Designing a minibinder against an Acidobacteriota four helix bundle protein

The target is a four helix bundle protein from unclassified Acidobacteriota.

Target sequence: MGEEAELLKARSMKFALDVCALIKQLPYEEPGPTVRRQLAKSSTSVAFNYRAACRGRSHAEYTAKIGVVAEESDETLGWLECIEAAKLISQTKLADLLQEAKELCAIFSASYGTARRKEGGNSR

Starting binder sequence: SIPPEELVARLVKETRILMKEKAGGDDEATRRAIDDDTQVVATALGNAVAAGYSKESIREMAAKLVELFVLN

Structure prediction before any mutation:
């Protein structure tokens, strides 16, 4: 349980750095600079806020932070889909990172849903 | 000791200097690319501060960003 959180912290940090590496390949004419800035923001927010969520002192703090993580992971996925749709980076370079974004978005959305159900009451 | 936001400002400035040294040129396209990359670094380190990272962790992240944007 704590081991799974440690693995996910490392996984999300690696993801953020991989996104930062990918966005270097974006063109310098629009929309490249806009997408670059937004992805750097959202992907690093996922990693750092997940780590902050794990440090939370209460379930309410965890729930609030994991909600941010879920939102930012969805935004990260959306910007990567924009790169794909606009063909700003080749699919062979994008494919693995796009898949990881989908998986993390699913994980964090599920974590948020679970946290909210427990905050509003207990499953007994 | 300096606040974490001051540390980030210094690290961003240092990283931008290294980017300019690597680029060697000063045309407008190069300046815009450096500005964009600098903003990525500033955003990443700012998010680390907002998430409560220690100054040590912020320095470690800055080093990885230098590897990514300057050395690579």

Every structure described here, and every gain, loss or tie in binding, is computed rather than measured.

1. The first candidate carries M61R. Met61, in helix 3 of the binder, rests against the target's Met13, Leu17 and Phe48. Set against the starting sequence, the variant is predicted to be a weaker binder, so the start remains the working design. The variant cannot be placed reliably on the target. A charged side chain is probably a poor match for these nonpolar neighbors.

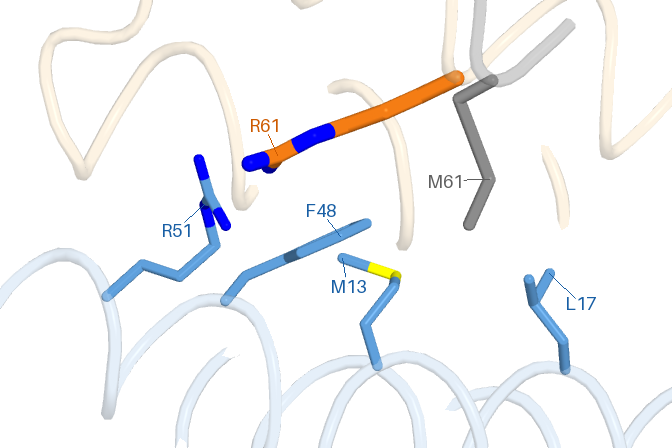
M61R is shown with the old side chain in gray, the new one in orange, and target residues Met13, Leu17, Phe48 and Arg51 in blue. Here and below, any dashes link polar atoms that lie close in one sampled model; the description keeps to bonds found in a majority of the models.

2. L68V alters a helix 3 leucine that touches the target's Cys20 and Ala21 and makes a backbone hydrogen bond to its Lys24. In this binder, the change leaves predicted binding about the same, and Leu68 stays. Valine keeps the Ala21 contact and the hydrogen bond but no longer reaches Cys20, which suggests that a somewhat smaller aliphatic side chain suffices here.

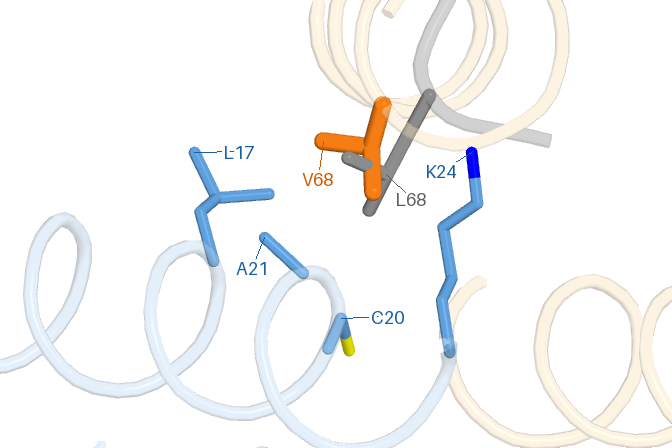
L68V is shown beside target residues Leu17, Cys20, Ala21 and Lys24.

3. L68F puts an aromatic ring in place of the same leucine, next to the target's Cys20, Ala21 and Lys24. In terms of binding, the change is expected to make the binder inferior to the working design, and it is dropped. No dependable arrangement of the complex emerges, so crowding by the larger ring is only a plausible explanation.

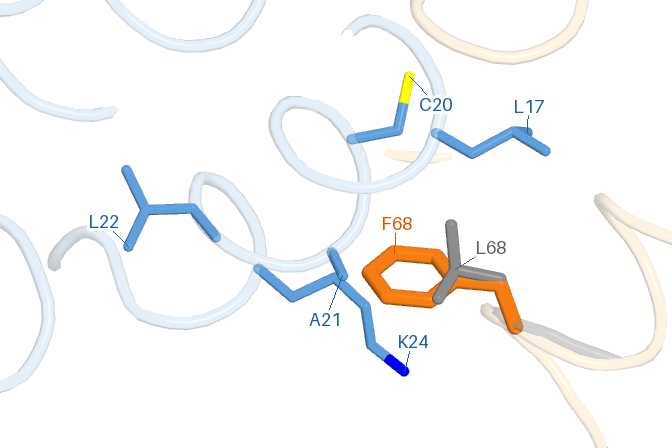
L68F is laid onto the working design's pose, near target residues Leu17, Cys20, Ala21 and Lys24.

4. T43I changes a threonine in binder helix 2 that lies against the target's Lys41. Compared with the working design, the variant is predicted to be a far stronger binder, and T43I is carried forward. Isoleucine keeps that contact and also meets the target's Arg37 and Ala40. Trading a hydroxyl for an ethyl group probably lets it cover the alanine and the hydrocarbon stems of the basic residues.

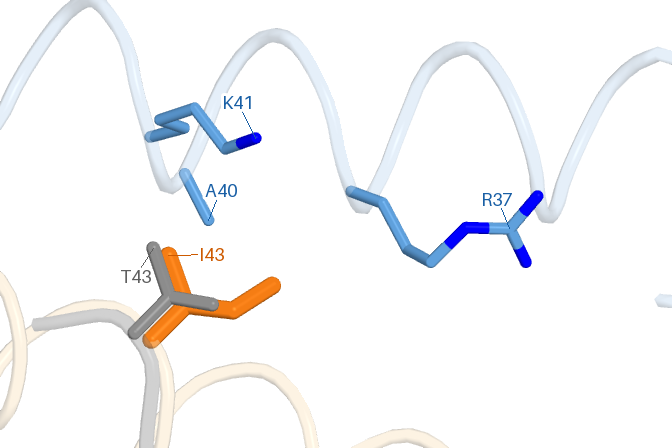
T43I is shown with target residues Arg37, Ala40 and Lys41.

5. D36E lengthens a helix 2 aspartate that touches the target's Arg36 and forms a salt bridge with it. In this binder, the change greatly boosts computed binding, and the working design becomes D36E/T43I. Glutamate preserves the salt bridge and adds contact with the target's loop residue Tyr28. Its extra methylene seems to supply the reach needed to engage both partners.

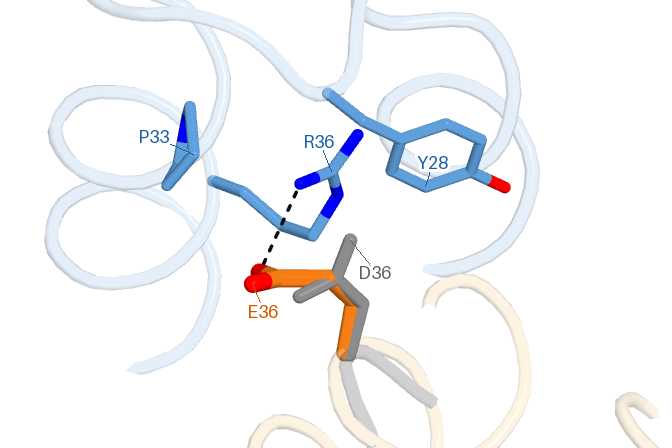
D36E is shown with target residues Tyr28, Pro33 and Arg36.

6. A48I enlarges a helix 2 alanine that sits against the target's Phe48. For binding the target, the change is expected to leave the binder far inferior to the working design, so Ala48 stays. Isoleucine still touches Phe48, but binder Asn47 loses its contact with that ring. Binder Tyr53 gains contact and a hydrogen bond with target Arg55, and binder Met61 gains contact with target Leu17. The added bulk probably disturbs a close fit against the ring.

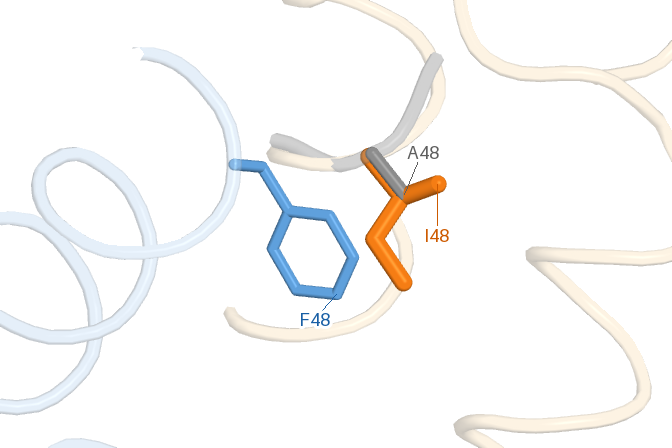
A48I is shown beside target residue Phe48.

7. D37Y replaces a helix 2 aspartate that only grazes the target's Lys24. Set against the working design, the variant is modelled as a weaker binder and is set aside. Tyrosine leans on Lys24 and hydrogen bonds to the backbone of target Cys20. Binder Leu65 also reaches Cys20, and binder Phe69 gains a backbone hydrogen bond to Lys24. These added contacts do not explain the decline.

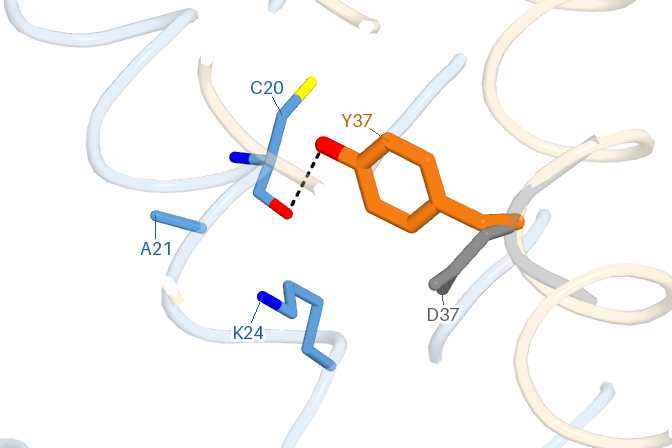
D37Y is shown with target residues Cys20, Ala21 and Lys24.

8. V40K changes a helix 2 valine that, in the starting complex, nestles among the target's Cys20, Ile23, Arg36 and Ala40. In this binder, the change sharply reduces predicted binding, and Val40 is retained. The variant has no trustworthy placement on the target. Lysine would presumably bring a long, charged side chain into a snug, largely nonpolar site bordered by another positive charge.

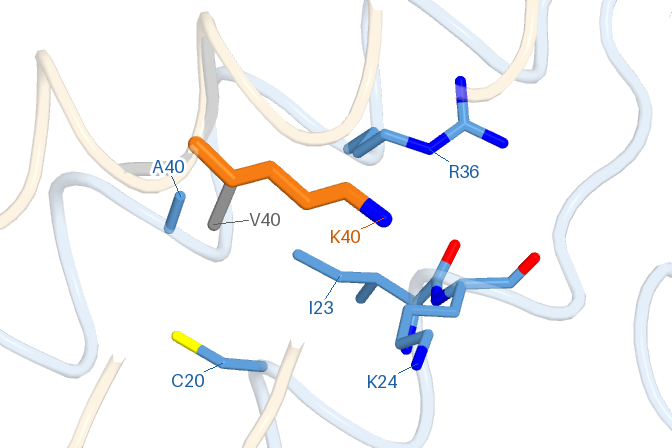
V40K is laid onto the working design's pose, among target residues Cys20, Ile23, Lys24, Arg36 and Ala40.

9. L65A shortens a helix 3 leucine that makes only glancing contact with the target's Leu17. In modelled binding, the change makes the binder far inferior to the working design, so it is not kept. Alanine has no consistent contact with the target, and binder Met61 loses touch with target Met13. The leucine may matter mainly as a support that holds neighboring interface residues in position.

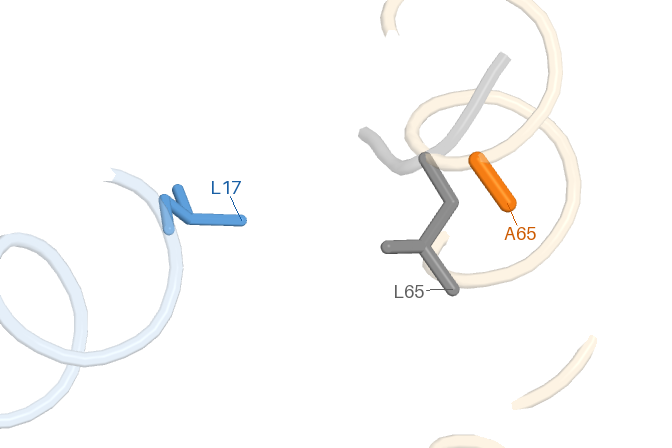
L65A is shown near target residue Leu17.

10. E36R reverses the charge of the helix 2 glutamate that touches the target's Tyr28 and pairs with its Arg36. Relative to the working design, the variant is predicted to bind more weakly, and Glu36 stays. The new arginine touches both residues and hydrogen bonds to Tyr28 and the backbone of target Lys24, while binder Ala33 loses contact with Tyr28. The hydrogen bonds apparently cannot repay the exchange of a salt bridge for neighboring like charges.

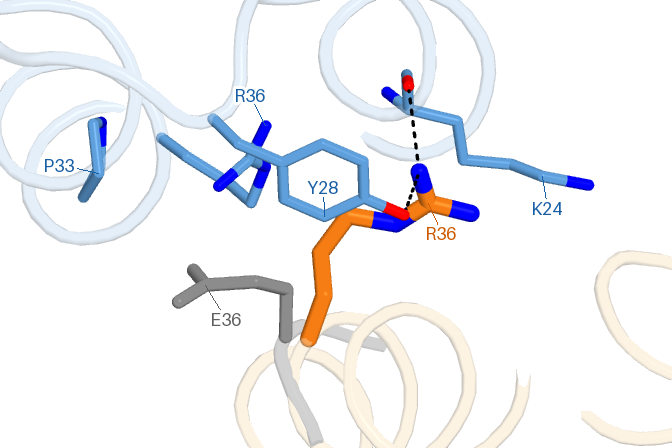
E36R is shown with target residues Lys24, Tyr28, Pro33 and Arg36.

11. E36F substitutes an uncharged ring for the same glutamate, the partner of the target's Tyr28 and Arg36. In this binder, the change greatly reduces computed binding and is discarded. Phenylalanine touches both residues and target Pro33 but cannot form the salt bridge. Binder Ala33 again loses Tyr28, while binder Tyr53 gains a hydrogen bond to target Arg51. Nonpolar contact seems a poor substitute for the charge pair.

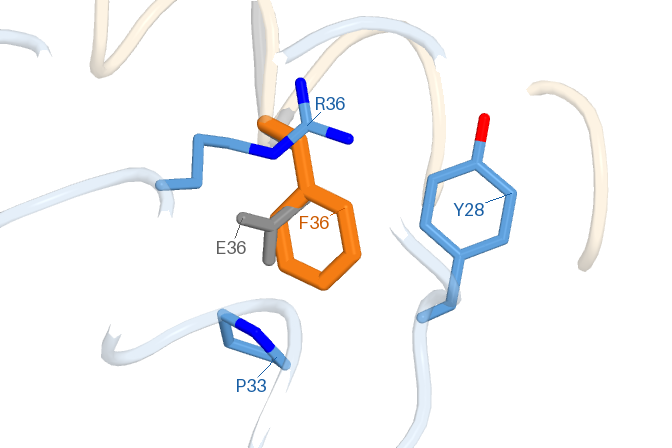
E36F is shown with target residues Tyr28, Pro33 and Arg36.

12. M61F replaces the helix 3 methionine, which in the working design touches the target's Met13 and Phe48. In terms of binding, the change is expected to leave the binder on par with the working design, and Met61 remains. Phenylalanine holds those contacts and adds target Leu17, while binder Tyr53 gains a hydrogen bond to target Arg51. Taken with M61R, this suggests that nonpolar character matters more here than exact shape.

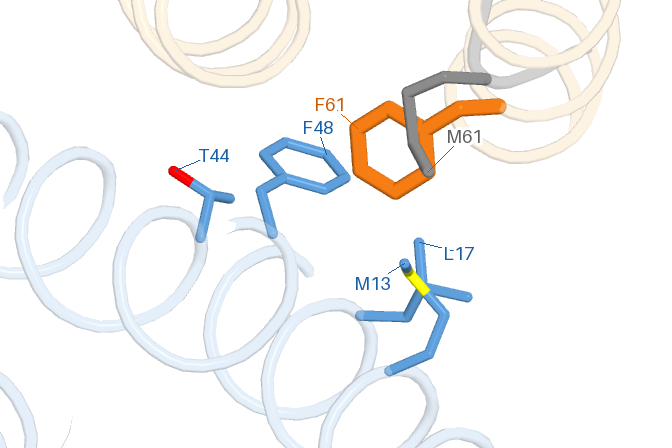
M61F is shown among target residues Met13, Leu17, Thr44 and Phe48.

13. A48R puts a long, charged side chain in place of the helix 2 alanine facing the target's Phe48. Set against the working design, the variant is predicted to be a much weaker binder, and it is dropped. Arginine still meets Phe48, and binder Gln39 gains a hydrogen bond to target Arg37. Because isoleucine and arginine both fare badly despite their different chemistry, size is the likely common problem.

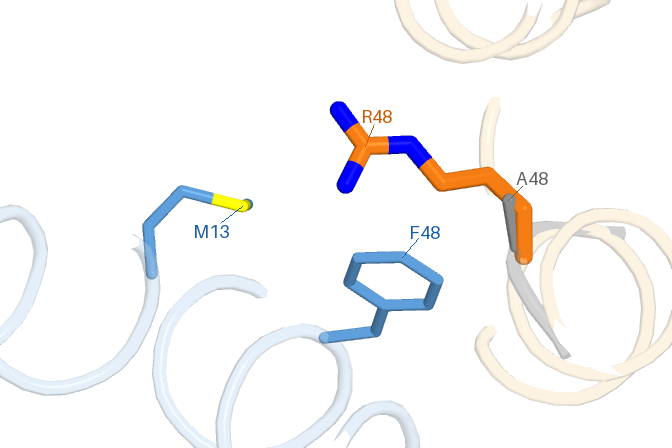
A48R is shown with target residues Met13 and Phe48.

14. Y53E changes a tyrosine in the loop between binder helices 2 and 3, where it lies against the target's Phe48 and Arg51. In this binder, the change strongly boosts predicted binding and joins the working design. Glutamate keeps both contacts and forms salt bridges with target Arg51 and Arg55. Binder Asn47 trades contact with target Phe48 for Ser45, and binder Met61 picks up target Leu17. Placing a negative charge by the arginines probably accounts for most of the gain.

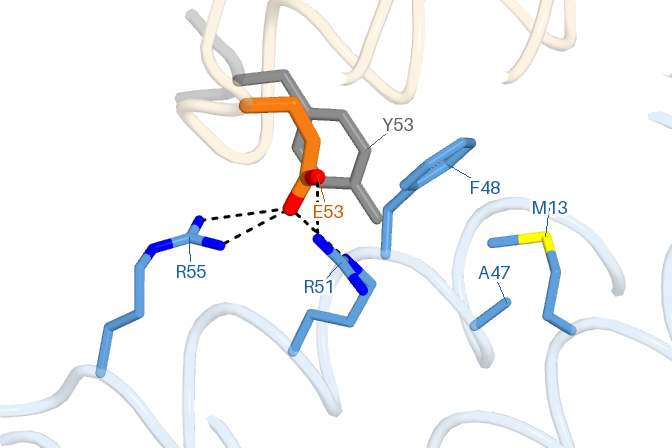
Y53E is shown with nearby target residues, including Phe48, Arg51 and Arg55.

15. Q39L replaces a helix 2 glutamine that just brushes the target's Arg37 in the working design. In computed binding, the change leaves the binder roughly level with that design, so Gln39 stays. Leucine makes fuller contact with Arg37, but covering a flexible, charged side chain may offer little benefit.

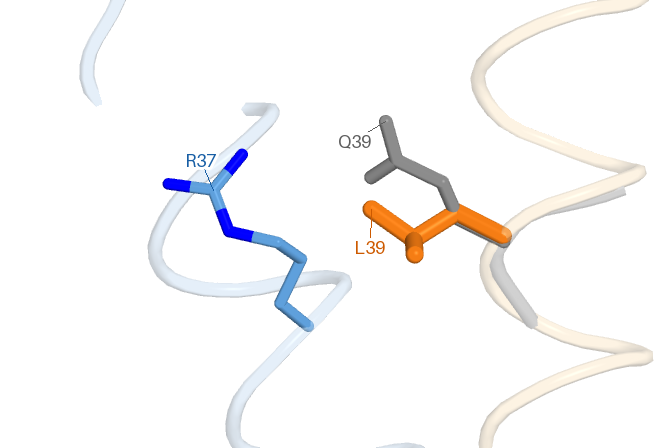
Q39L is shown beside target residue Arg37.

16. V40F enlarges the helix 2 valine, which now contacts the target's Cys20, Arg36 and Ala40. Compared with the working design, the variant is modelled as a weaker binder and is not adopted. The ring keeps Cys20 and Ala40, loses Arg36, and reaches target Ile23 and Thr44. New interactions appear elsewhere, including a salt bridge from binder Asp37 to target Lys24. However, binder Ile43 loses target Arg37, and binder Leu68 loses its backbone hydrogen bond to Lys24. The ring seems to fit only by unsettling its neighbors.

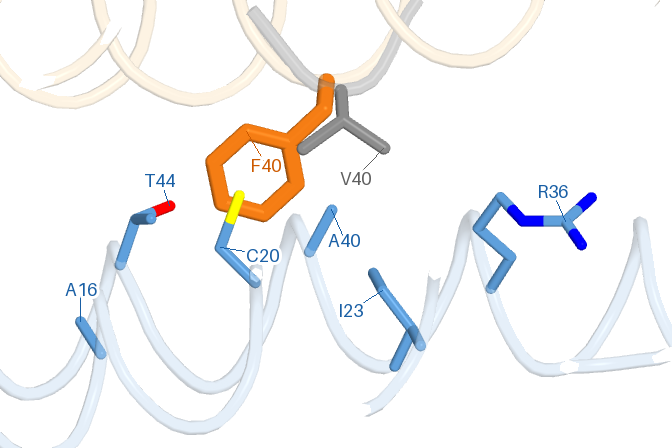
V40F is shown among target residues including Cys20, Ile23, Arg36, Ala40 and Thr44.

17. L68F is now applied to the D36E/T43I/Y53E design, where the helix 3 leucine still touches the target's Cys20 and Ala21 and makes a backbone hydrogen bond to its Lys24. In terms of binding, the change is expected to make the binder far inferior to the working design, and Leu68 stays. Phenylalanine lies against target Leu17 and Ala21, giving up Cys20 and the hydrogen bond, although binder Asp37 gains a salt bridge to Lys24. The ring is probably too large for a site that accepts leucine or valine.

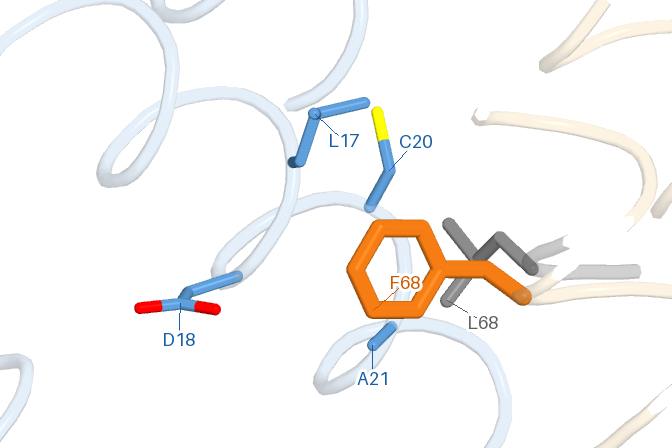
L68F is shown with target residues Leu17, Asp18, Cys20 and Ala21.

The best design overall is D36E/T43I/Y53E. It is predicted to bind far better than the start, and its interface is modelled with confidence.

Final binder sequence: SIPPEELVARLVKETRILMKEKAGGDDEATRRAIDEDTQVVAIALGNAVAAGESKESIREMAAKLVELFVLN

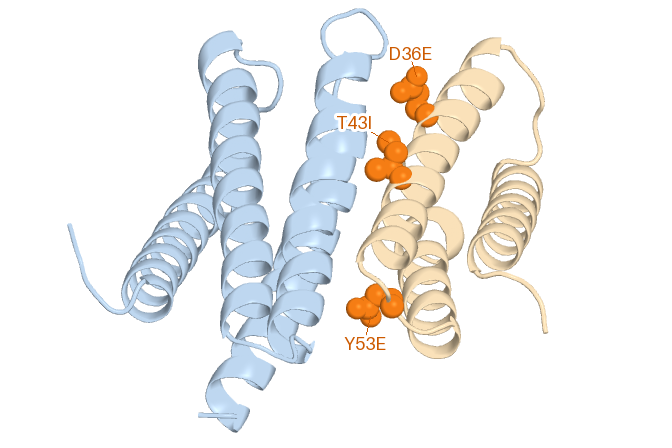
The final complex is shown with the target in pale blue, the binder in pale orange, and the side chains of D36E/T43I/Y53E as orange spheres.

Against this target, the predictions favor a binder with a closely fitted, mostly nonpolar center and an acidic residue toward each end. Binder Glu36 pairs with target Arg36 while reaching Tyr28 and Pro33, and binder Glu53 pairs with target Arg51 and Arg55. Between them, binder position 43 does better with isoleucine than threonine, position 40 suits a compact valine, and position 48 suits a small alanine against target Phe48. Binder Asn47, which is not varied, hydrogen bonds to target Thr44 and the backbone of Lys41. On binder helix 3, the predictions favor methionine or phenylalanine at 61, leucine or valine at 68, and leucine at 65 despite its slight direct contact.

The changes they disfavor in the binder are positive charge at 36, 40, 48 or 61, added bulk at 48, aromatic rings at 36, 37, 40 or 68, and trimming position 65 to alanine. Extra contacts alone are a poor guide: the predicted gains come from side chains that keep their existing partners while adding interactions suited to the local charge and space.